A tryptophan, flanked by two more tryptophans and a phenylalanine, marked the middle of a binding site spread across the β-strands of the target, a DUF1579 domain-containing protein from Acidobacteriota.

Target sequence: MESAMLSVKCQTRRASLGGALLLLAASFGLPAQGGFAQSAAGQRARPCAERPEARQFDFWVGEWDEEVGNKKARTNSVQLILGDCVVLENWAGAGGMNGKSFNFYNAAARKWHQTWVDDRGGVLEFAGEFKDGAMRFAGEASHSDGTKMTQRLTFFPLEKDRVRQLWEQSNDGGKTWAVVFDGVYLRKKPS

Starting 64-residue minibinder: MIDVKKLDAKKLDASDMTFLEFYLFNLEVELDELDPDDPANRDERRELSEAIDIIEDVFEEYDA

Co-folded model of the target and the binder:
Amino acid sequence: MESAMLSVKCQTRRASLGGALLLLAASFGLPAQGGFAQSAAGQRARPCAERPEARQFDFWVGEWDEEVGNKKARTNSVQLILGDCVVLENWAGAGGMNGKSFNFYNAAARKWHQTWVDDRGGVLEFAGEFKDGAMRFAGEASHSDGTKMTQRLTFFPLEKDRVRQLWEQSNDGGKTWAVVFDGVYLRKKPS
Amino acid sequence: MIDVKKLDAKKLDASDMTFLEFYLFNLEVELDELDPDDPANRDERRELSEAIDIIEDVFEEYDA
């Protein structure tokens, strides 16, 4: 990029100021010196795409059918968006409910987060980490009567084409867990 | 199994209904996987059916 050098030489209008300010050597101040990353100029920065932790949920990306028993119950379309910073889930249930979740790695907090919103106005929020071969989310909520509830939501990459989703609830601070949902998504075949 | 007999639709919010939607589906699958002709699972089938009916009534009341 041979910049626009014209203007550079023109900055001399300021030269009226004594010059040497040539430092204008601006010519110099500039190239940030580019640390090595700077010298990869010409490449766009893709911080999420290139951060290993942000890729820990990529096994979930794809088009999925959930079969339980011999029934096709649900579909899920999962994409990377926003420069691969977000794993967007688009879930459609057989009973007509639709929901989406927004999943991302917050590098400052060193945590994964999920927010789910659905067309009843339900909202679920989780924080988590990829550990021991699975994406493990946890959340806490209080019922309107003040009682507390702990939830955990785990995605297991079983195989390239199979993901298990396990959602559990505890009403005793994690001493016992009841299954809310346990299902396996099968990747749709390319047509 | 989660104790559904204490559910009160008047005390639930939309996020609770999200939870119940997923849980109801889970129970329906569990019931569907039991052989309806096997007397050894009769009590389990009845318990699942009762829980399903209770949750369905909660949905009716919540949506009313």

All structures and binding outcomes here were computational estimates, and none was measured.

That tryptophan was Trp167, and its aromatic companions were Trp91, Trp116 and Phe181. The binder laid its first helix across them, from target Gly121 at one end to Val68 and Lys71 at the other, while its second helix reached target Arg120. Each candidate was made from the best design so far, the incumbent, and compared with it.

## Candidate 1: E33A

E33A was predicted to be harmless but no help, and the starting design stayed. Binder Glu33, late in the first helix, had only grazed target Val68 and Gly69, so there was apparently little to lose when alanine left them alone.

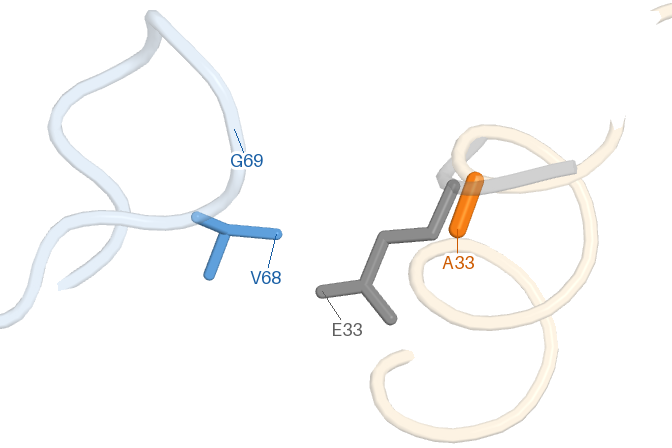
E33A beside target Val68 and Gly69, with the old side chain gray, the new one orange and target residues blue. The close-ups each come from a single predicted structure, whose polar contacts are dashed; the text goes by what most predictions agree on, which may be fewer bonds.

## Candidate 2: A14Y, F25E, V29Y

A14Y, F25E and V29Y together underperformed in silico and were dropped. Binder Phe25 had rested against target Val68, Ala73, Arg74 and Phe181. Glutamate kept only Arg74 of these, forming a salt bridge, and added a hydrogen bond to the target's Ala94 backbone. Neither tyrosine found a new partner. The polar bonds may not have repaid the lost nonpolar burial, although F25E was not tested alone.

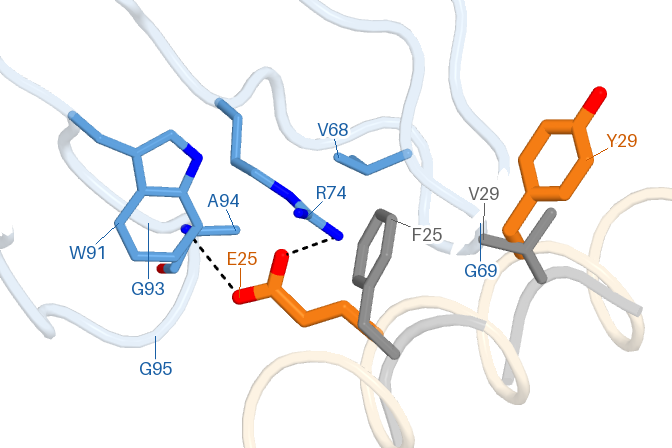
F25E and V29Y with target Val68, Arg74, Trp91 and Ala94.

## Candidate 3: F22V

F22V was inferior by the score and was not kept. From the middle of the first helix, binder Phe22 had reached target Arg74, Trp91, Trp116, Trp167 and Phe181. Valine touched Trp167, Val180 and Phe181 but fell short of the other tryptophans, suggesting that this aromatic hollow needed size as well as hydrophobicity.

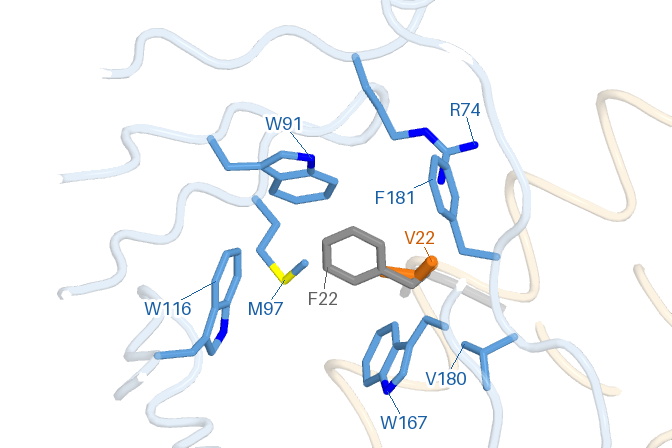
F22V among target Trp91, Trp116, Trp167 and Phe181.

## Candidate 4: A14T, N26V, D32Q

The combination of A14T, N26V and D32Q was predicted to be very harmful and was discarded. The original residues had met target Gly121, Val180 with Phe181, and Lys71, respectively. The variant could not be placed reliably, so its contacts offered no explanation.

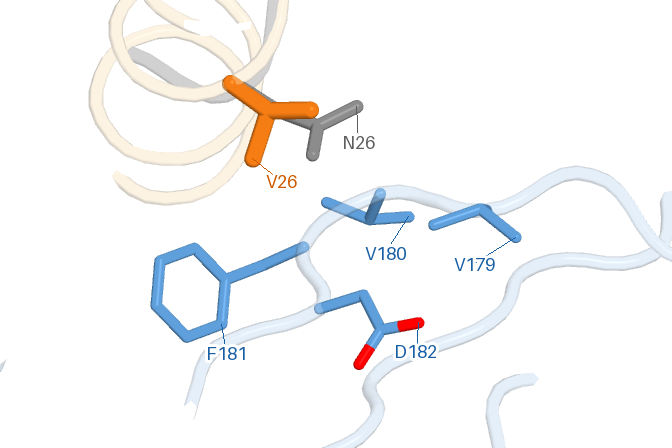
N26V, laid onto the earlier design's pose, near target Val180, Phe181 and Asp182.

## Candidate 5: M17I, F19V, L27N

With M17I, F19V and L27N, the binder outperformed the starting design in silico and became the incumbent. Binder Val19 retained target Trp167 and Val180 while giving up Gln169, so a ring seemed dispensable there. Position 17 still only brushed target Arg120, and position 27 had no lasting partner. Farther along, binder Val29 gained target Lys71, and Glu33 formed a hydrogen bond to the target's Asn70 backbone. No single replacement could be credited.

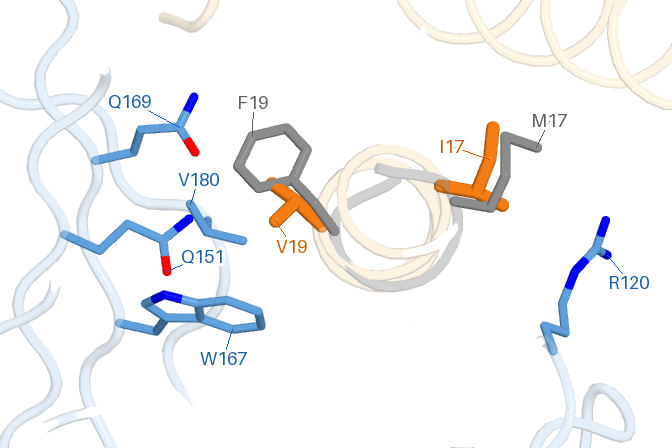
F19V and M17I with target Arg120, Trp167, Gln169 and Val180.

## Candidate 6: E33A

E33A, made on the new incumbent, was predicted to be harmful, and Glu33 stayed. This time alanine removed the hydrogen bond to target Asn70, and binder Val29 also lost target Lys71. The same replacement probably cost more because the glutamate now had a partner.

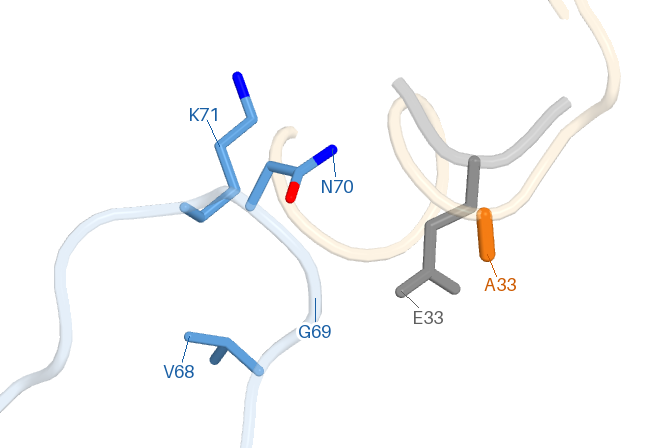
E33A beside target Gly69, Asn70 and Lys71.

## Candidate 7: F22L, Y23W, E33P

F22L, Y23W and E33P were far inferior by the score and were set aside. Binder Leu22 remained among the tryptophans but lost target Phe181, while Trp23 held target Val180 without Val179. Pro33 traded the Asn70 hydrogen bond for contact with target Val68, and proline can also distort a helix. Any of these could have contributed.

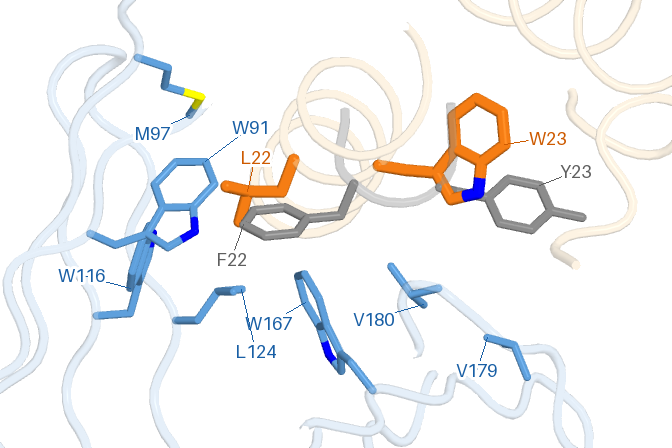
F22L and Y23W with target Trp91, Trp116, Trp167 and Val180.

## Candidate 8: F22T, Y23I, D63Y

The set F22T, Y23I and D63Y underperformed heavily in silico, leaving the incumbent in place. Much like valine earlier, binder Thr22 failed to reach target Trp91, Met97 and Trp116. Ile23 kept only target Val180, and Tyr63 on the second helix skimmed Arg120. The underfilled hollow was a likely contributor.

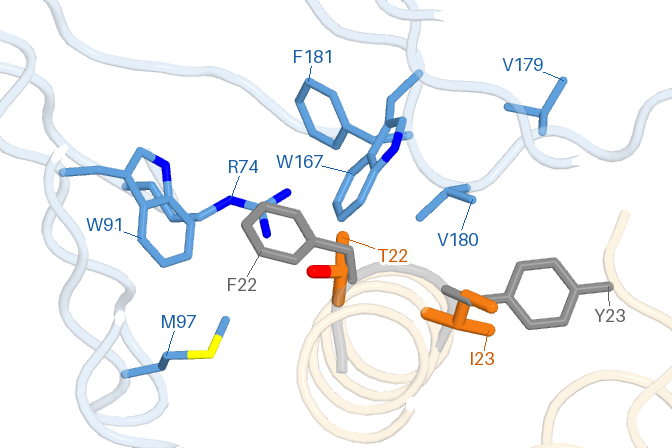
F22T and Y23I with target Trp91, Met97, Trp167 and Val180.

## Candidate 9: K11R

K11R was level with the incumbent by the score and was not adopted. Binder Lys11, in the loop before the first helix, had hydrogen-bonded through its backbone to target Ser144. Arginine made only glancing contact, hinting that those bonds contributed little.

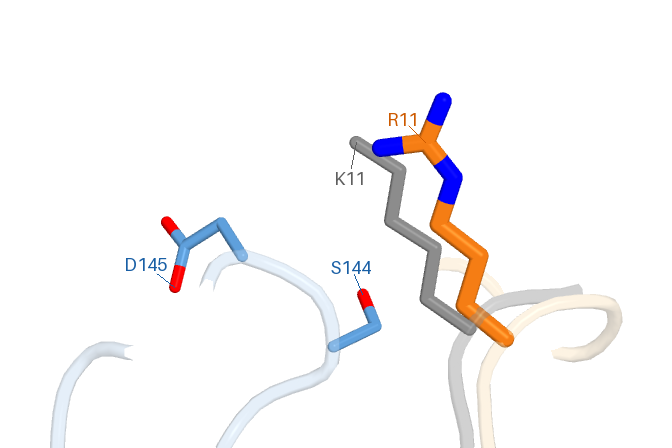
K11R near target Ser144 and Asp145.

## Candidate 10: V29G

V29G was predicted to be helpful and was carried forward. Binder Val29 had leaned on target Val68 and Lys71, whereas glycine lay lightly along the stretch from Val68 to Lys71. Meanwhile binder Phe25 gained target Phe181 and released Ala73. Glycine usually costs helix stability, but removing the side chain may have let this helix settle better against the sheet.

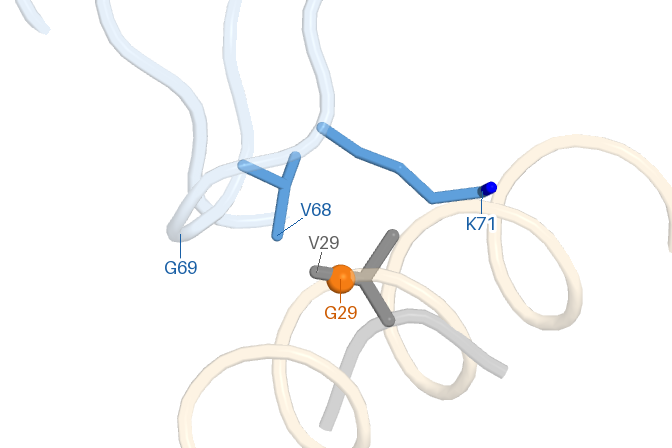
V29G facing target Val68, Gly69 and Lys71.

## Candidate 11: I2K, S15A, Y23F

Together, I2K, S15A and Y23F were far inferior by the score and were dropped. Binder Lys2 lost isoleucine's contact with target Gln169, Ala15 lacked the hydroxyl that had bonded to the target's Val123 backbone, and Phe23 let go of Val179. A salt bridge from binder Glu21 to target Arg120 also vanished. The lost polar anchors plausibly mattered, but their shares could not be separated.

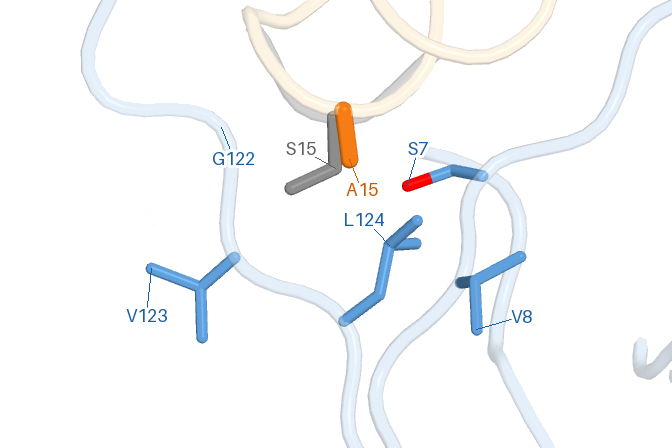
S15A beside target Gly122, Val123 and Leu124.

## Candidate 12: T18F, F25H, G29L

T18F, F25H and G29L were predicted to be strongly harmful and were rejected. Binder Thr18 had sat against target Trp116 and hydrogen-bonded to Asp118; phenylalanine lay on Met97 and Arg120 instead. His25 made hydrogen bonds to target Glu66, Arg74 and the Asp182 backbone, while Leu29 scarcely met the target. The whole binder had shifted, perhaps to accommodate the added bulk, so the new bonds belonged to a different arrangement.

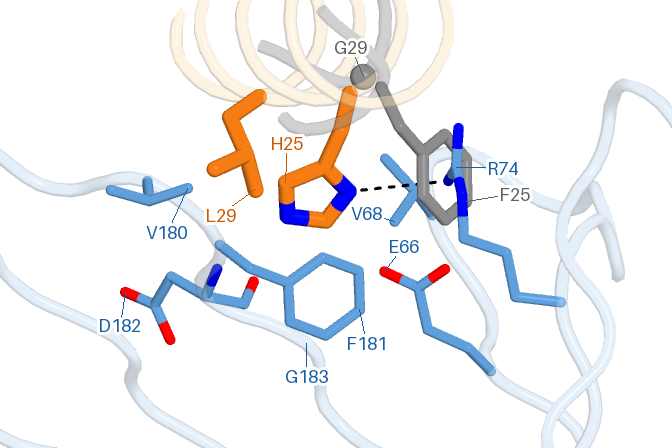
F25H and G29L with target Glu66, Val68, Arg74 and Asp182.

## Candidate 13: E21G, Y23E, E33I

The candidate carrying E21G, Y23E and E33I underperformed severely in silico and went no further. In the incumbent, Glu21 had engaged target Met97 and Arg120, Tyr23 had covered Val179 and Val180, and Glu33 had touched Gly69. No dependable placement emerged, so the cost of removing a salt bridge or putting a charge over valines remained conjecture.

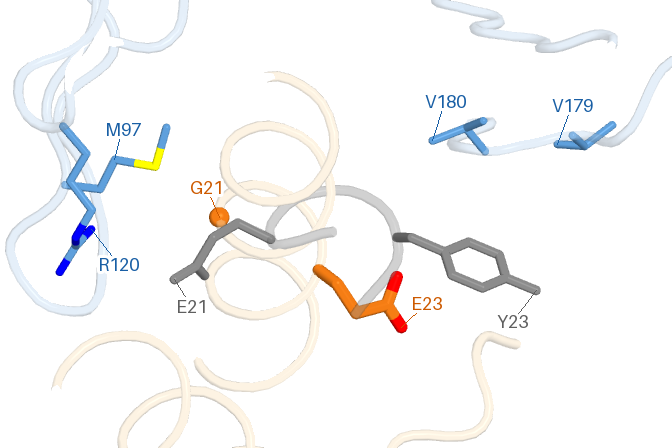
E21G and Y23E with target Met97, Arg120, Val179 and Val180.

## Candidate 14: K11D, F25I, F59I

K11D, F25I and F59I were superior by the score and gave a new incumbent. Binder Ile25 kept target Arg74 and Phe181 and exchanged Val68 and Lys71 for Trp91, joining the aromatic cluster. Asp11 preserved the backbone hydrogen bond to target Ser144. Ile59 only brushed target Arg120, but binder Ala14 and Tyr62 now closed against that arginine. Better nonpolar fit at position 25 was a reasonable explanation, though not one tested in isolation.

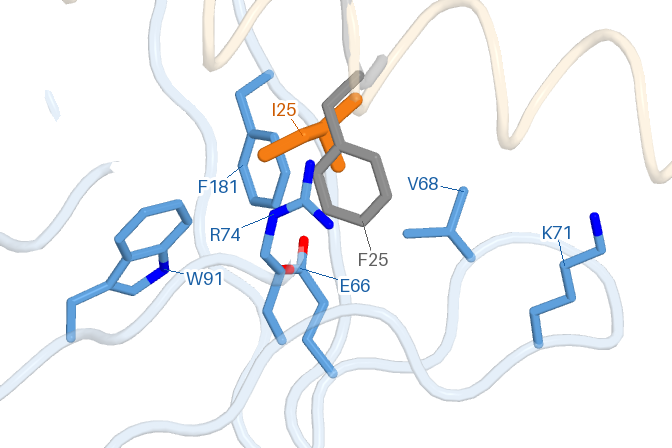
F25I among target Val68, Arg74, Trp91 and Phe181.

## Candidate 15: F22L, I25V, Y62S

F22L, I25V and Y62S were predicted to do substantial harm and were not retained. Binder Leu22 lost target Trp116 and Phe181, Val25 kept just a faint touch on Arg74, and Ser62 no longer reached Arg120. Every replacement shrank a side chain, probably leaving the interface too loosely filled.

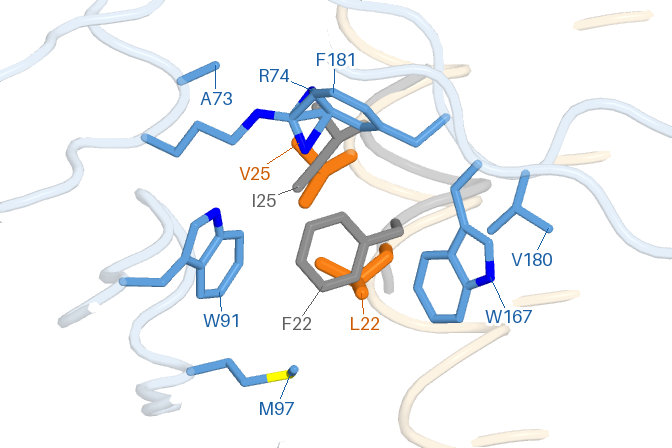
F22L and I25V with target Arg74, Trp91, Trp167 and Phe181.

## Candidate 16: Y23L, E56R, Y62F

Y23L, E56R and Y62F roughly matched the incumbent in silico without displacing it. Binder Leu23 still covered target Val180, Phe62 still lay against Arg120, and position 56 stayed out of the interface. Neither tyrosine's hydroxyl appeared necessary in this setting.

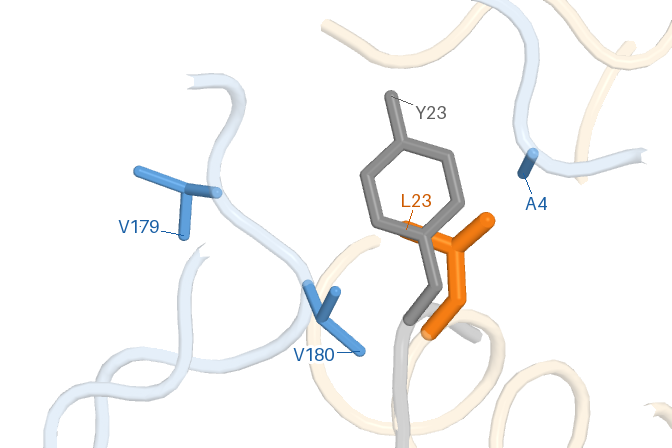
Y23L near target Ala4, Val179 and Val180.

## Candidate 17: Y23L, E33A, D43E

The trio Y23L, E33A and D43E was predicted to be harmless, with no gain, and the incumbent stood. Leucine again maintained contact with target Val180, and binder position 43 had no partner before or after. Binder Glu33 no longer held the target steadily, which probably explained why an alanine grazing Gly69 was tolerated.

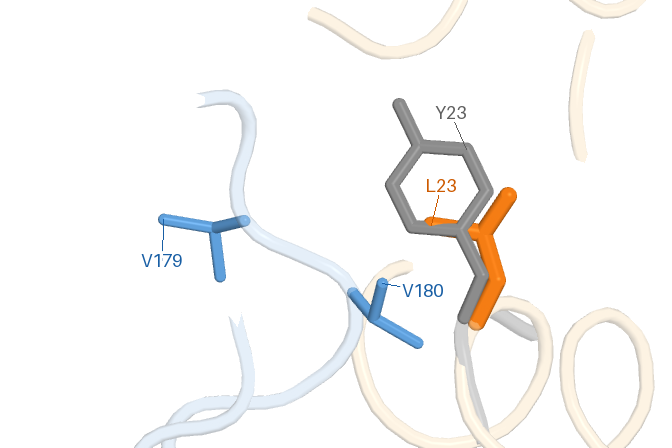
Y23L beside target Val179 and Val180.

## The resulting design

Candidate 14 was the best overall, far superior to the start by the score and with a confidently predicted interface. It carried K11D, M17I, F19V, F25I, L27N, V29G and F59I.

Final sequence: MIDVKKLDAKDLDASDITVLEFYLINNEGELDELDPDDPANRDERRELSEAIDIIEDVIEEYDA

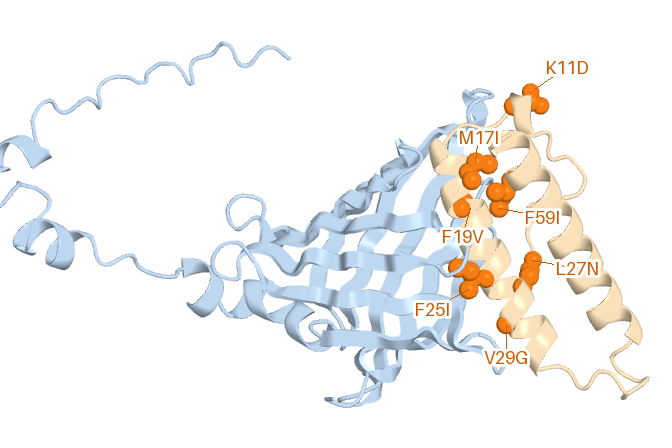
The whole final complex, with the target pale blue, the binder pale orange and side chains that differ from the start as orange spheres.

## What this target wanted

The predictions favored a helix with phenylalanine at binder position 22, filling the hollow formed by target Trp91, Met97, Trp116, Trp167 and Phe181. Every candidate with a smaller residue there underperformed, although only valine was tested alone. Around it, aliphatic side chains served: valine at 19 against target Trp167 and Val180, and isoleucine at 25 against Arg74, Trp91 and Phe181. Position 23 accepted tyrosine or leucine over target Val180, and position 29 favored glycine over valine.

The favored designs also kept binder Ser15 for the target's Val123 backbone, Thr18 for Trp116 and Asp118, Glu21 for Met97 and Arg120, Asn26 for the strand around Phe181, and an aromatic residue at 62 near Arg120. These were replaced only in combinations, so their individual importance remained an inference. Glu33 seemed to matter only when it bonded to target Asn70.

The predictions argued against shrinking position 22 and, less directly, against polar residues at 25, bulk at 18 or 29, and stripping the polar anchors around the aromatic core.